# Reshaping a minibinder for a prophage tail fiber protein

The target is a prophage tail fiber N-terminal domain-containing protein from Escherichia coli.

Target sequence: MAVKISGVLKDGTGKPVENCTIQLKARRNSATVVVNTVASENPDEAGCYSMEVEYGQYSVILFVEGFPPSHAGTITVYEDSQPGTLNDFLGAMSEDDVRPEALRRFELMVEEAARHAEEAKKNAGEAETSARNAGISASKAEASAANADTSAEDASESARQAAESAASAKQS

Starting binder sequence: SDDDEIKVFVKGGRVFVEFKGVVFQLLEVDDGLLPAFPEDVDEDEMKEIKRSFKEELERLAEQ

The two are predicted to dock like this:
Amino acid sequence: MAVKISGVLKDGTGKPVENCTIQLKARRNSATVVVNTVASENPDEAGCYSMEVEYGQYSVILFVEGFPPSHAGTITVYEDSQPGTLNDFLGAMSEDDVRPEALRRFELMVEEAARHAEEAKKNAGEAETSARNAGISASKAEASAANADTSAEDASESARQAAESAASAKQS
Amino acid sequence: SDDDEIKVFVKGGRVFVEFKGVVFQLLEVDDGLLPAFPEDVDEDEMKEIKRSFKEELERLAEQ
């Protein structure tokens, strides 16, 4: 017997999360751990997911590309459970659980953190570019100095040879 | 202690929260917030942190 669990998954900035897997792993008594992928779903481009889940207890594991697996909680699907969202089963925090003013204050904190992260990324990129350009300039200066040394050596040898030739011409 | 302060940062395009000495990722599932924890945080600790986080958010709204 199964129930449909469906909805939308977004990151903390409200954007759909499409490169992840929602995995429900069945929980067993302590003497034996049986890990079943009862439902494994990649949300679509809009973040939409849909799973048919047998009754039982499950750990909710999220796999997001580039990050370690994370545990979002435990759900229980009863024989009389109604179809719903993952939040309906997890008890996530919503406007019914947290006042809109508190959520708005938190959203502002997230926006500020996102701006700081973007600025830091930009500054790091500029520093990397500047360091690379400095290295190129140093290499060019080194090559120019080597060329100047060679030219000076050639000029000194030419002067020596000219002096020698002049001396020989006088004796003849 | 600053352990009770909610600290938010963004890394790799994802939102993270440090609270009560734990760093968790924050996702939005449908119309609610969903903290997602490292595997080394057990279920009892996760439940307590979720509860405390909700309480601290409410306290911030009162200021």
């Amino acid at each position: 017997m199964a129930v449909k669990i469906s909805g939308v998954l977004k990151d903390g900035t409200g954007k759909p999360v499409e490169n992840c897997t929602i995995q429900l792993k069945a929980r067993r008594n302590s003497a034996t751990v049986v890990v079943n992928t009862v439902a494994s779903e990649n949300p679509d481009e809009a973040g939409c997911y849909s799973m048919e889940v047998e009754y039982g207890q499950y750990s909710v594991i999220l796999f997001v590309e580039g990050f370690p697996p994370s545990h979002a909680g435990t759900i229980t699907v009863y024989e009389d459970s109604q179809p719903g969202t993952l939040n309906d089963f997890l008890g996530a925090m919503s406007e019914d659980d947290v006042r809109p003013e508190a959520l708005r204050r938190f959203e502002l904190m997230v926006e500020e953190a996102a701006r700081h992260a973007e600025e830091a990324k930009k500054n790091a990129g500029e520093a990397e570019t500047s360091a690379r350009n400095a290295g190129i300039s140093a290499s060019k200066a080194e090559a120019s100095a080597a060329n100047a040394d060679t030219s000076a050596e050639d000029a000194s040898e030419s002067a020596r040879q000219a002096a020698e030739s002049a001396a020989s011409a006088k004796q003849s | 202690s600053d352990d009770d302060e909610i600290k938010v940062f963004v890394k790799g395009g994802r939102v993270f929260v440090e609270f009560k000495g734990v760093v968790f990722q924050l996702l939005e599932v449908d119309d609610g917030l969903l903290p997602a924890f490292p595997e080394d945080v057990d279920e009892d600790e996760m439940k307590e942190i979720k509860r405390s986080f909700k309480e601290e958010l409410e306290r911030l709204a009162e200021q």

Every structure and binding outcome here is a computed prediction, with no measured affinity behind it.

## Trial 1: L33F+L34R

Binder Leu33 nestles against target Met93, Leu103 and Phe106, and Leu34 against target Ala72 and Leu90. What happens with phenylalanine and arginine in their places?

Prediction: The variant is predicted to bind far more weakly than the starting design and cannot be placed reliably. The ring may crowd its neighbors, or arginine may bury a charge in a nonpolar patch.

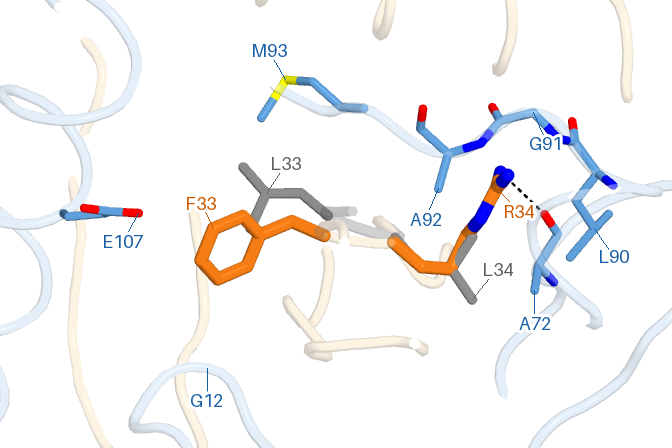
L33F+L34R near target Ala72, Leu90 and Met93, with old side chains gray, new ones orange and target residues blue. These views use one predicted model apiece and draw its polar contacts as dashes; the text follows the consensus of the predictions, so the two can differ.

## Trial 2: L27F+D31N

Binder Leu27, on the third strand, touches target Leu9 and Leu62, while loop residue Asp31 grazes target Ser94 and Glu95. How do an aromatic ring and a neutral amide compare?

Prediction: The pair is expected to enhance affinity and is carried forward. Phe27 keeps leucine's partners and adds target Val17 and Val64, while Asn31 remains peripheral. Fuller hydrophobic packing is a plausible cause, although neither mutation is tested alone.

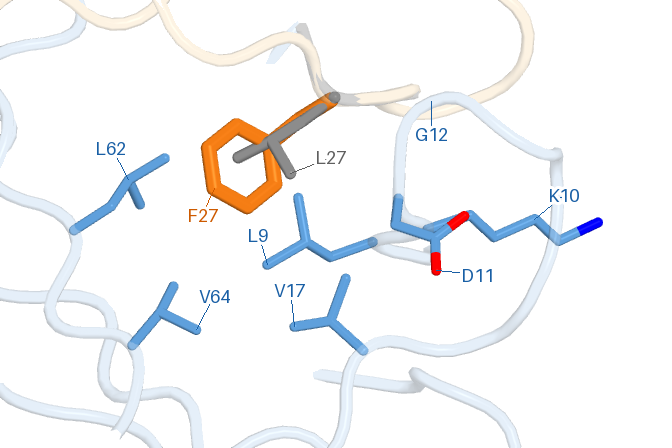
L27F among target Leu9, Val17, Leu62 and Val64.

## Trial 3: E28D+N31P

Binder Glu28 pairs backbones with target Lys10, and Asn31 brushes target Met93 and Ser94. What follows from a shorter acid and a proline?

Prediction: Affinity is expected to fall sharply, and no dependable binding mode emerges. Aspartate is a poor strand former and proline restricts the loop, so either could disturb the pairing.

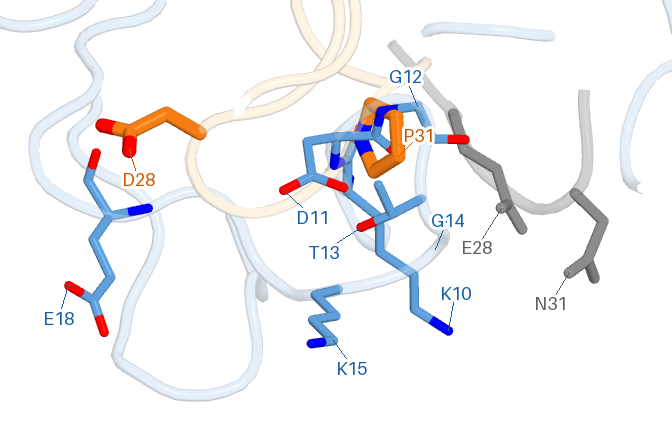
E28D+N31P overlaid on the earlier pose, near target Lys10, Asp11 and Gly12.

## Trial 4: G32V+E43L+L57Y

Binder Gly32 skims target Asn87 and Met93. On the binder's helix, Glu43 forms a salt bridge with target Arg27, and Leu57 meets target Phe106. How do valine, leucine and tyrosine fare?

Prediction: This design is predicted to bind much more weakly. Val32 presses against target Asn87, Met93 and Ser94, Leu43 cannot form the salt bridge, and Tyr57 leaves Phe106. Binder Leu33 also loses its backbone bond to Met93, perhaps through crowding.

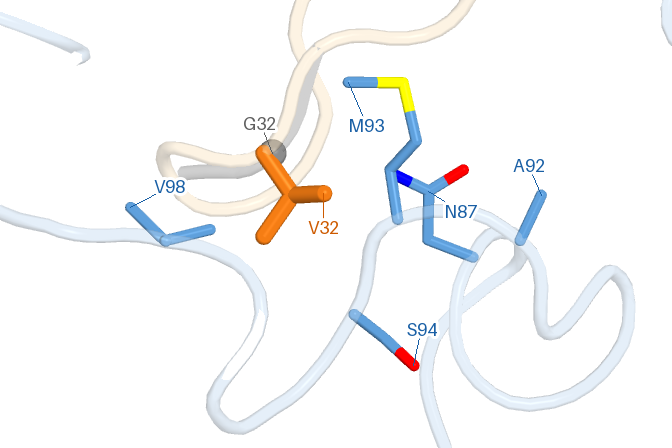
G32V beside target Asn87, Met93 and Ser94.

## Trial 5: M46I+E55R

In the binder's helix, Met46 rests on target His71, while Glu55 has no lasting partner. Do a branched side chain and a reversed charge matter?

Prediction: Expected affinity is about the same, and neither mutation is kept. Ile46 scarcely reaches His71 and Arg55 finds no steady partner, suggesting that these side chains contribute little.

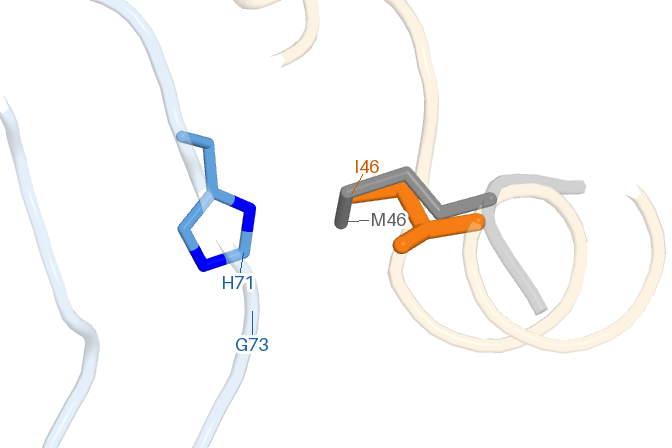
M46I near target His71 and Gly73.

## Trial 6: V10M+L34I+M46N

Binder Val10 faces target Ala113, Ala114 and Ala117; Leu34 meets target Ala72, Leu90 and Ala92; Met46 touches target His71. What do methionine, isoleucine and asparagine change?

Prediction: The variant is predicted to bind about as tightly and is set aside. Met10 and Ile34 retain the same partners, which may explain the tolerance, while Asn46 largely releases His71.

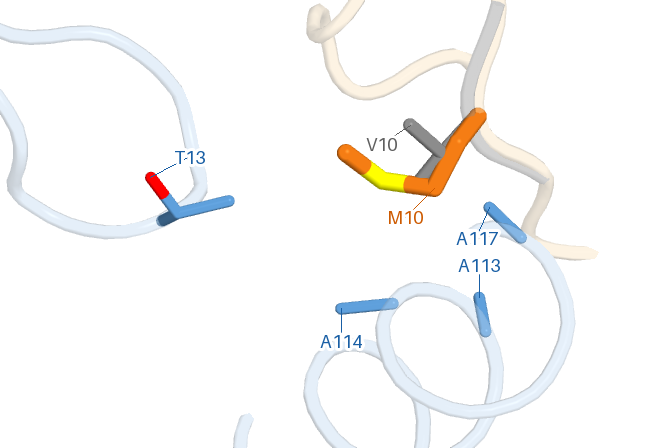
V10M facing target Ala113, Ala114 and Ala117.

## Trial 7: E28L+F53D

Binder Glu28 lies along target Lys10, and helical Phe53 sits against target Met93 and Phe106. What if the first becomes hydrophobic and the second acidic?

Prediction: The mutations are expected to reduce affinity greatly, leaving the binder's placement uncertain. A likely cause is the cost of putting aspartate's charge against a greasy surface, though Leu28 could contribute.

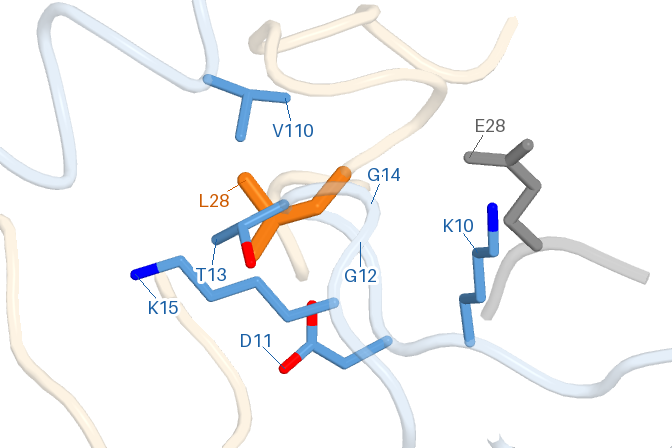
E28L superimposed on the earlier pose, near target Lys10 and Gly12.

## Trial 8: F16M+E28V

Binder Phe16, on the second strand, contacts target Phe67, and Glu28 pairs with target Lys10. How do methionine and valine serve here?

Prediction: Predicted binding is essentially unchanged, so the best design so far stands. Met16 still meets Phe67, and Val28 preserves the Lys10 backbone bond, which apparently needs no acidic side chain.

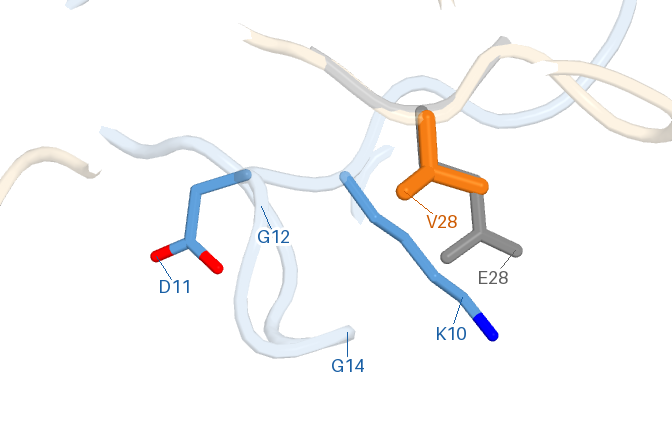
E28V alongside target Lys10, Asp11 and Gly12.

## Trial 9: G32S+F53I

Binder Gly32 lightly touches target Asn87 and Met93, while Phe53 leans on target Met93 and Phe106. What comes of serine and isoleucine?

Prediction: The design is predicted to bind more weakly. Ser32 stays marginal, and Ile53 makes no sustained contact. Hydrophobicity alone seems insufficient at position 53, where the ring's reach may matter.

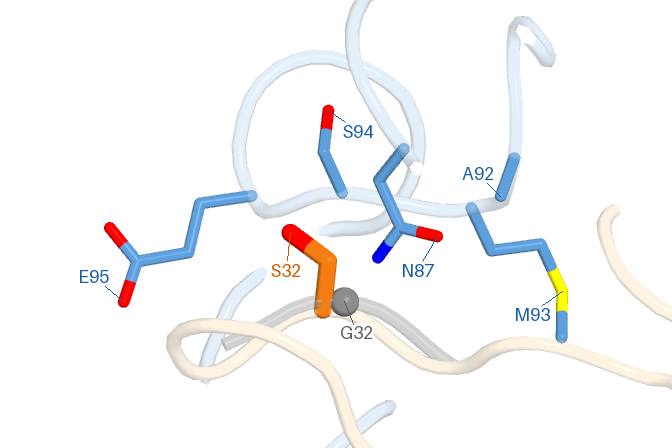
G32S near target Asn87, Met93 and Ser94.

## Trial 10: G12K+V29S

Binder Gly12, in a loop, grazes target Phe67, and Val29 contacts target Leu86 and Asn87. Where do lysine and serine leave the design?

Prediction: Expected affinity holds level, and the pair is not adopted. Lys12 reaches Phe67, while Ser29 keeps Asn87 but loses Leu86. Gains and losses may cancel.

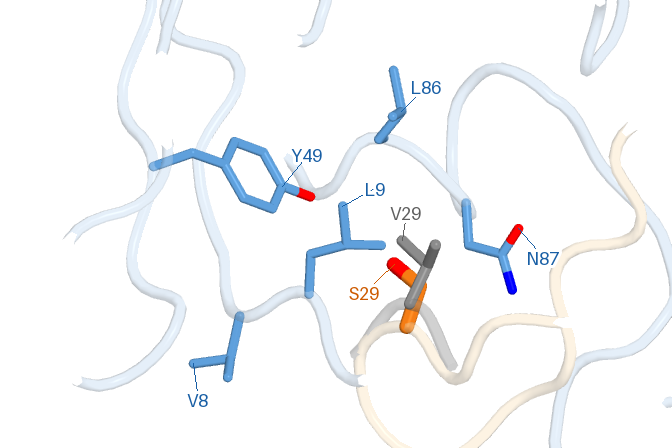
V29S beside target Leu86 and Asn87.

## Trial 11: V17F+F53H

Binder Val17 and Phe53 both touch target Phe106, and Phe53 also meets target Met93. What happens when the first grows and the second becomes more polar?

Prediction: Much weaker binding is predicted. Phe17 adds target Val110, but His53 loses Met93, and binder Val8 and Leu33 lose target Phe106 and Leu103, respectively. Either bulk or polarity may unsettle this hydrophobic cluster.

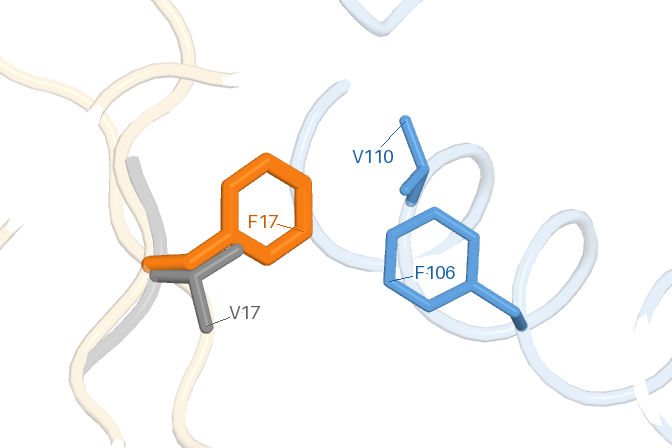
V17F against target Phe106 and Val110.

## Trial 12: G32E+L33E+F53M

Binder Gly32 borders target Met93, while Leu33 and Phe53 both engage target Met93 and Phe106. How does this region respond to two glutamates and a methionine?

Prediction: The trio is expected to reduce affinity severely, with no trustworthy arrangement of the complex. Burying charge at position 33 is a reasonable suspect, but the effects cannot be separated.

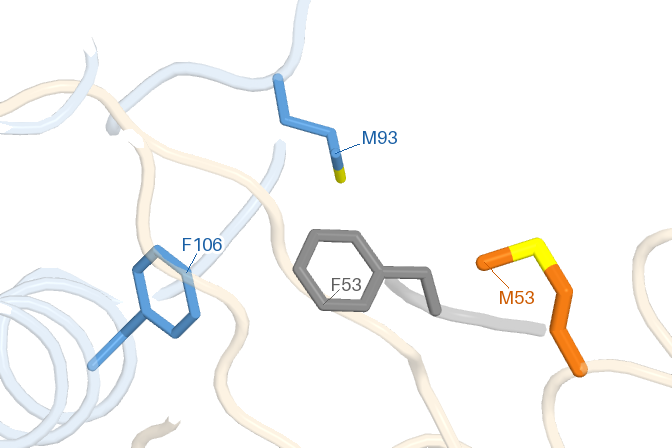
F53M laid over the earlier pose, beside target Met93 and Phe106.

## Trial 13: E28M+V29A+K54I

Binder Glu28 pairs with target Lys10, Val29 touches target Leu86 and Asn87, and Lys54 lies against target Met93, Asp97 and Val98. What results from removing both charges and trimming the valine?

Prediction: The variant is predicted to bind more tightly and becomes the best design so far. Met28 keeps the backbone bond and adds target Gly12, Ala29 retains Asn87, and Ile54 keeps lysine's partners. Binder Asn31 gains a hydrogen bond to target Asp88. Nonpolar side chains may be cheaper to bury here, though no single mutation can take credit.

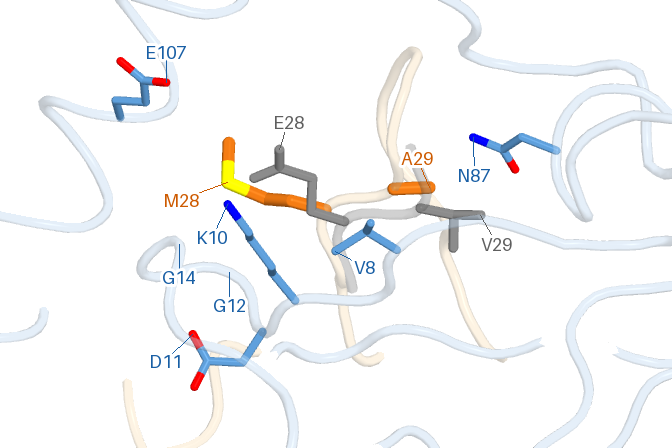
E28M+V29A near target Lys10, Gly12 and Asn87.

## Trial 14: K50R+E58Y

Along the binder's helix, Lys50 touches target Met93, and Glu58 hydrogen-bonds to the backbone of target Arg99. What do arginine and tyrosine bring?

Prediction: They are expected to reduce affinity. Arg50 and Tyr58 bond to the backbones of target Ala72 and Asp97, respectively, but binder Asp30, Asn31 and Leu34 lose contacts. Local gains may come at the expense of fit elsewhere.

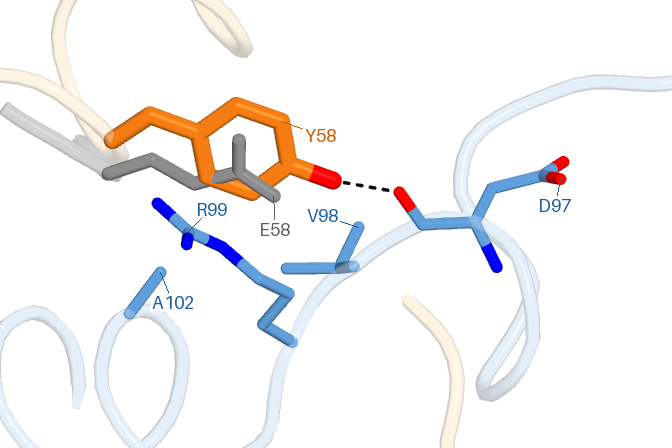
E58Y among target Asp97, Val98, Arg99 and Ala102.

## Trial 15: V10M+L26I

Binder Val10 faces target Ala113, Ala114 and Ala117, while Leu26 pairs backbones with target Gly12 and touches target Phe106. Do methionine and isoleucine make a difference?

Prediction: Tighter binding is predicted, and both mutations are kept. Their partners stay the same, so direct contacts do not explain the gain, although binder Met28 now reaches target Leu103 and Asp30 bonds to target Tyr49. Isoleucine's preference for strands may help; V10M appeared earlier in a neutral combination.

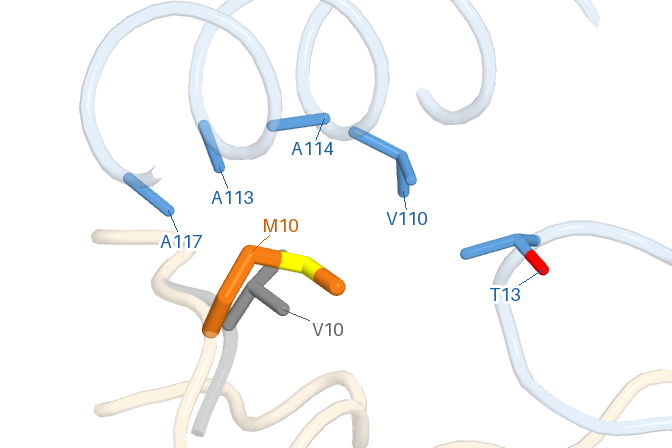
V10M alongside target Val110, Ala113, Ala114 and Ala117.

## Trial 16: Q25H+E58Q

Binder Gln25 just reaches target Val64, and Glu58 rests against target Arg99. How do histidine and glutamine compare?

Prediction: Modelled affinity scarcely moves, and neither is retained. His25 settles against Val64, while Gln58 bonds to the Arg99 backbone and touches target Ala102. The charge at position 58 appears dispensable.

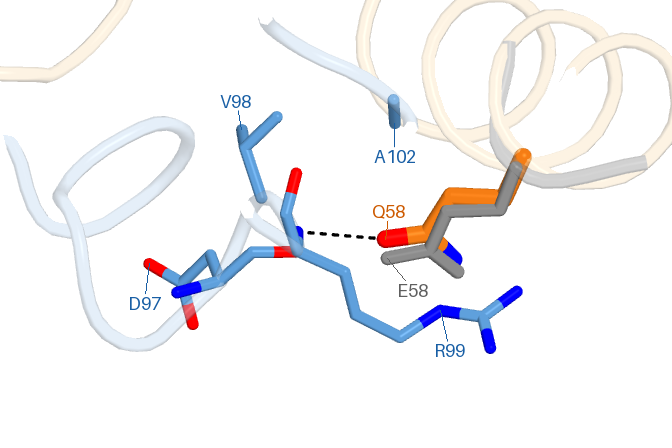
E58Q near target Arg99 and Ala102.

## Trial 17: K11E+R14H+Q25H

Binder Lys11 and Gln25 brush target Phe67 and Val64, respectively. Binder Arg14 contacts both and bonds to the backbone of target Glu18. What follows from a glutamate and two histidines?

Prediction: The variant is predicted to bind about equally well and is not carried forward. Glu11 meets Phe67, His25 meets Val64, and His14 touches both but loses the hydrogen bond. This patch seems tolerant.

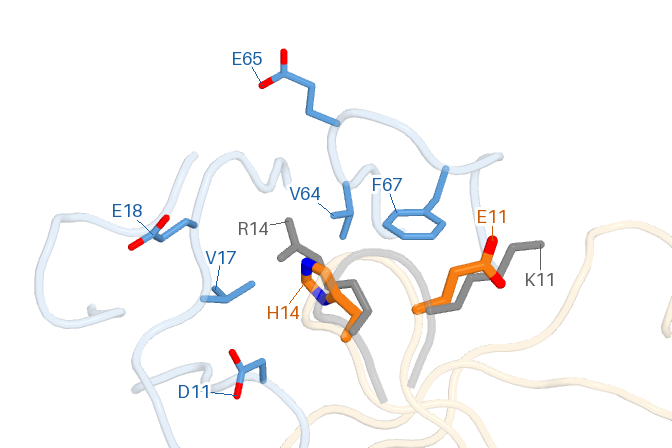
K11E+R14H around target Glu18, Val64 and Phe67.

## The final design: V10M+L26I+L27F+E28M+V29A+D31N+K54I

The overall best design combines the mutations of trials 2, 13 and 15 and is predicted to bind far more tightly than the start, with a confidently modelled interface.

Final binder sequence: SDDDEIKVFMKGGRVFVEFKGVVFQIFMADNGLLPAFPEDVDEDEMKEIKRSFIEELERLAEQ

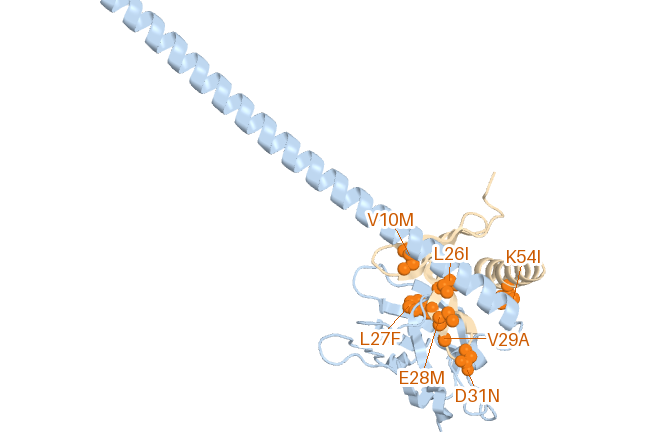
The final complex, with the target pale blue, the binder pale orange and mutated side chains as orange spheres.

What does this target want from a binder? The predictions favor a hydrophobic cluster around target Phe106, supplied by binder Val8, Val17, Ile26, Leu33, Phe53 and Leu57. They also favor backbone pairing from binder positions 26, 28, 30 and 37 to target Gly12, Lys10, Val8 and His71, respectively.

On the binder, the favored combinations have an aromatic ring at 27, methionine at 28, a small residue at 29 and nonpolar side chains at 10, 34 and 54. Positions 11, 14, 16, 25, 46 and 55 appear more forgiving.

The predictions discourage charge at binder positions 33 and 34, replacing Phe53 or Gly32, proline at 31, and large rings at 17, 57 and 58. Because every trial combines mutations, each of these preferences remains an inference.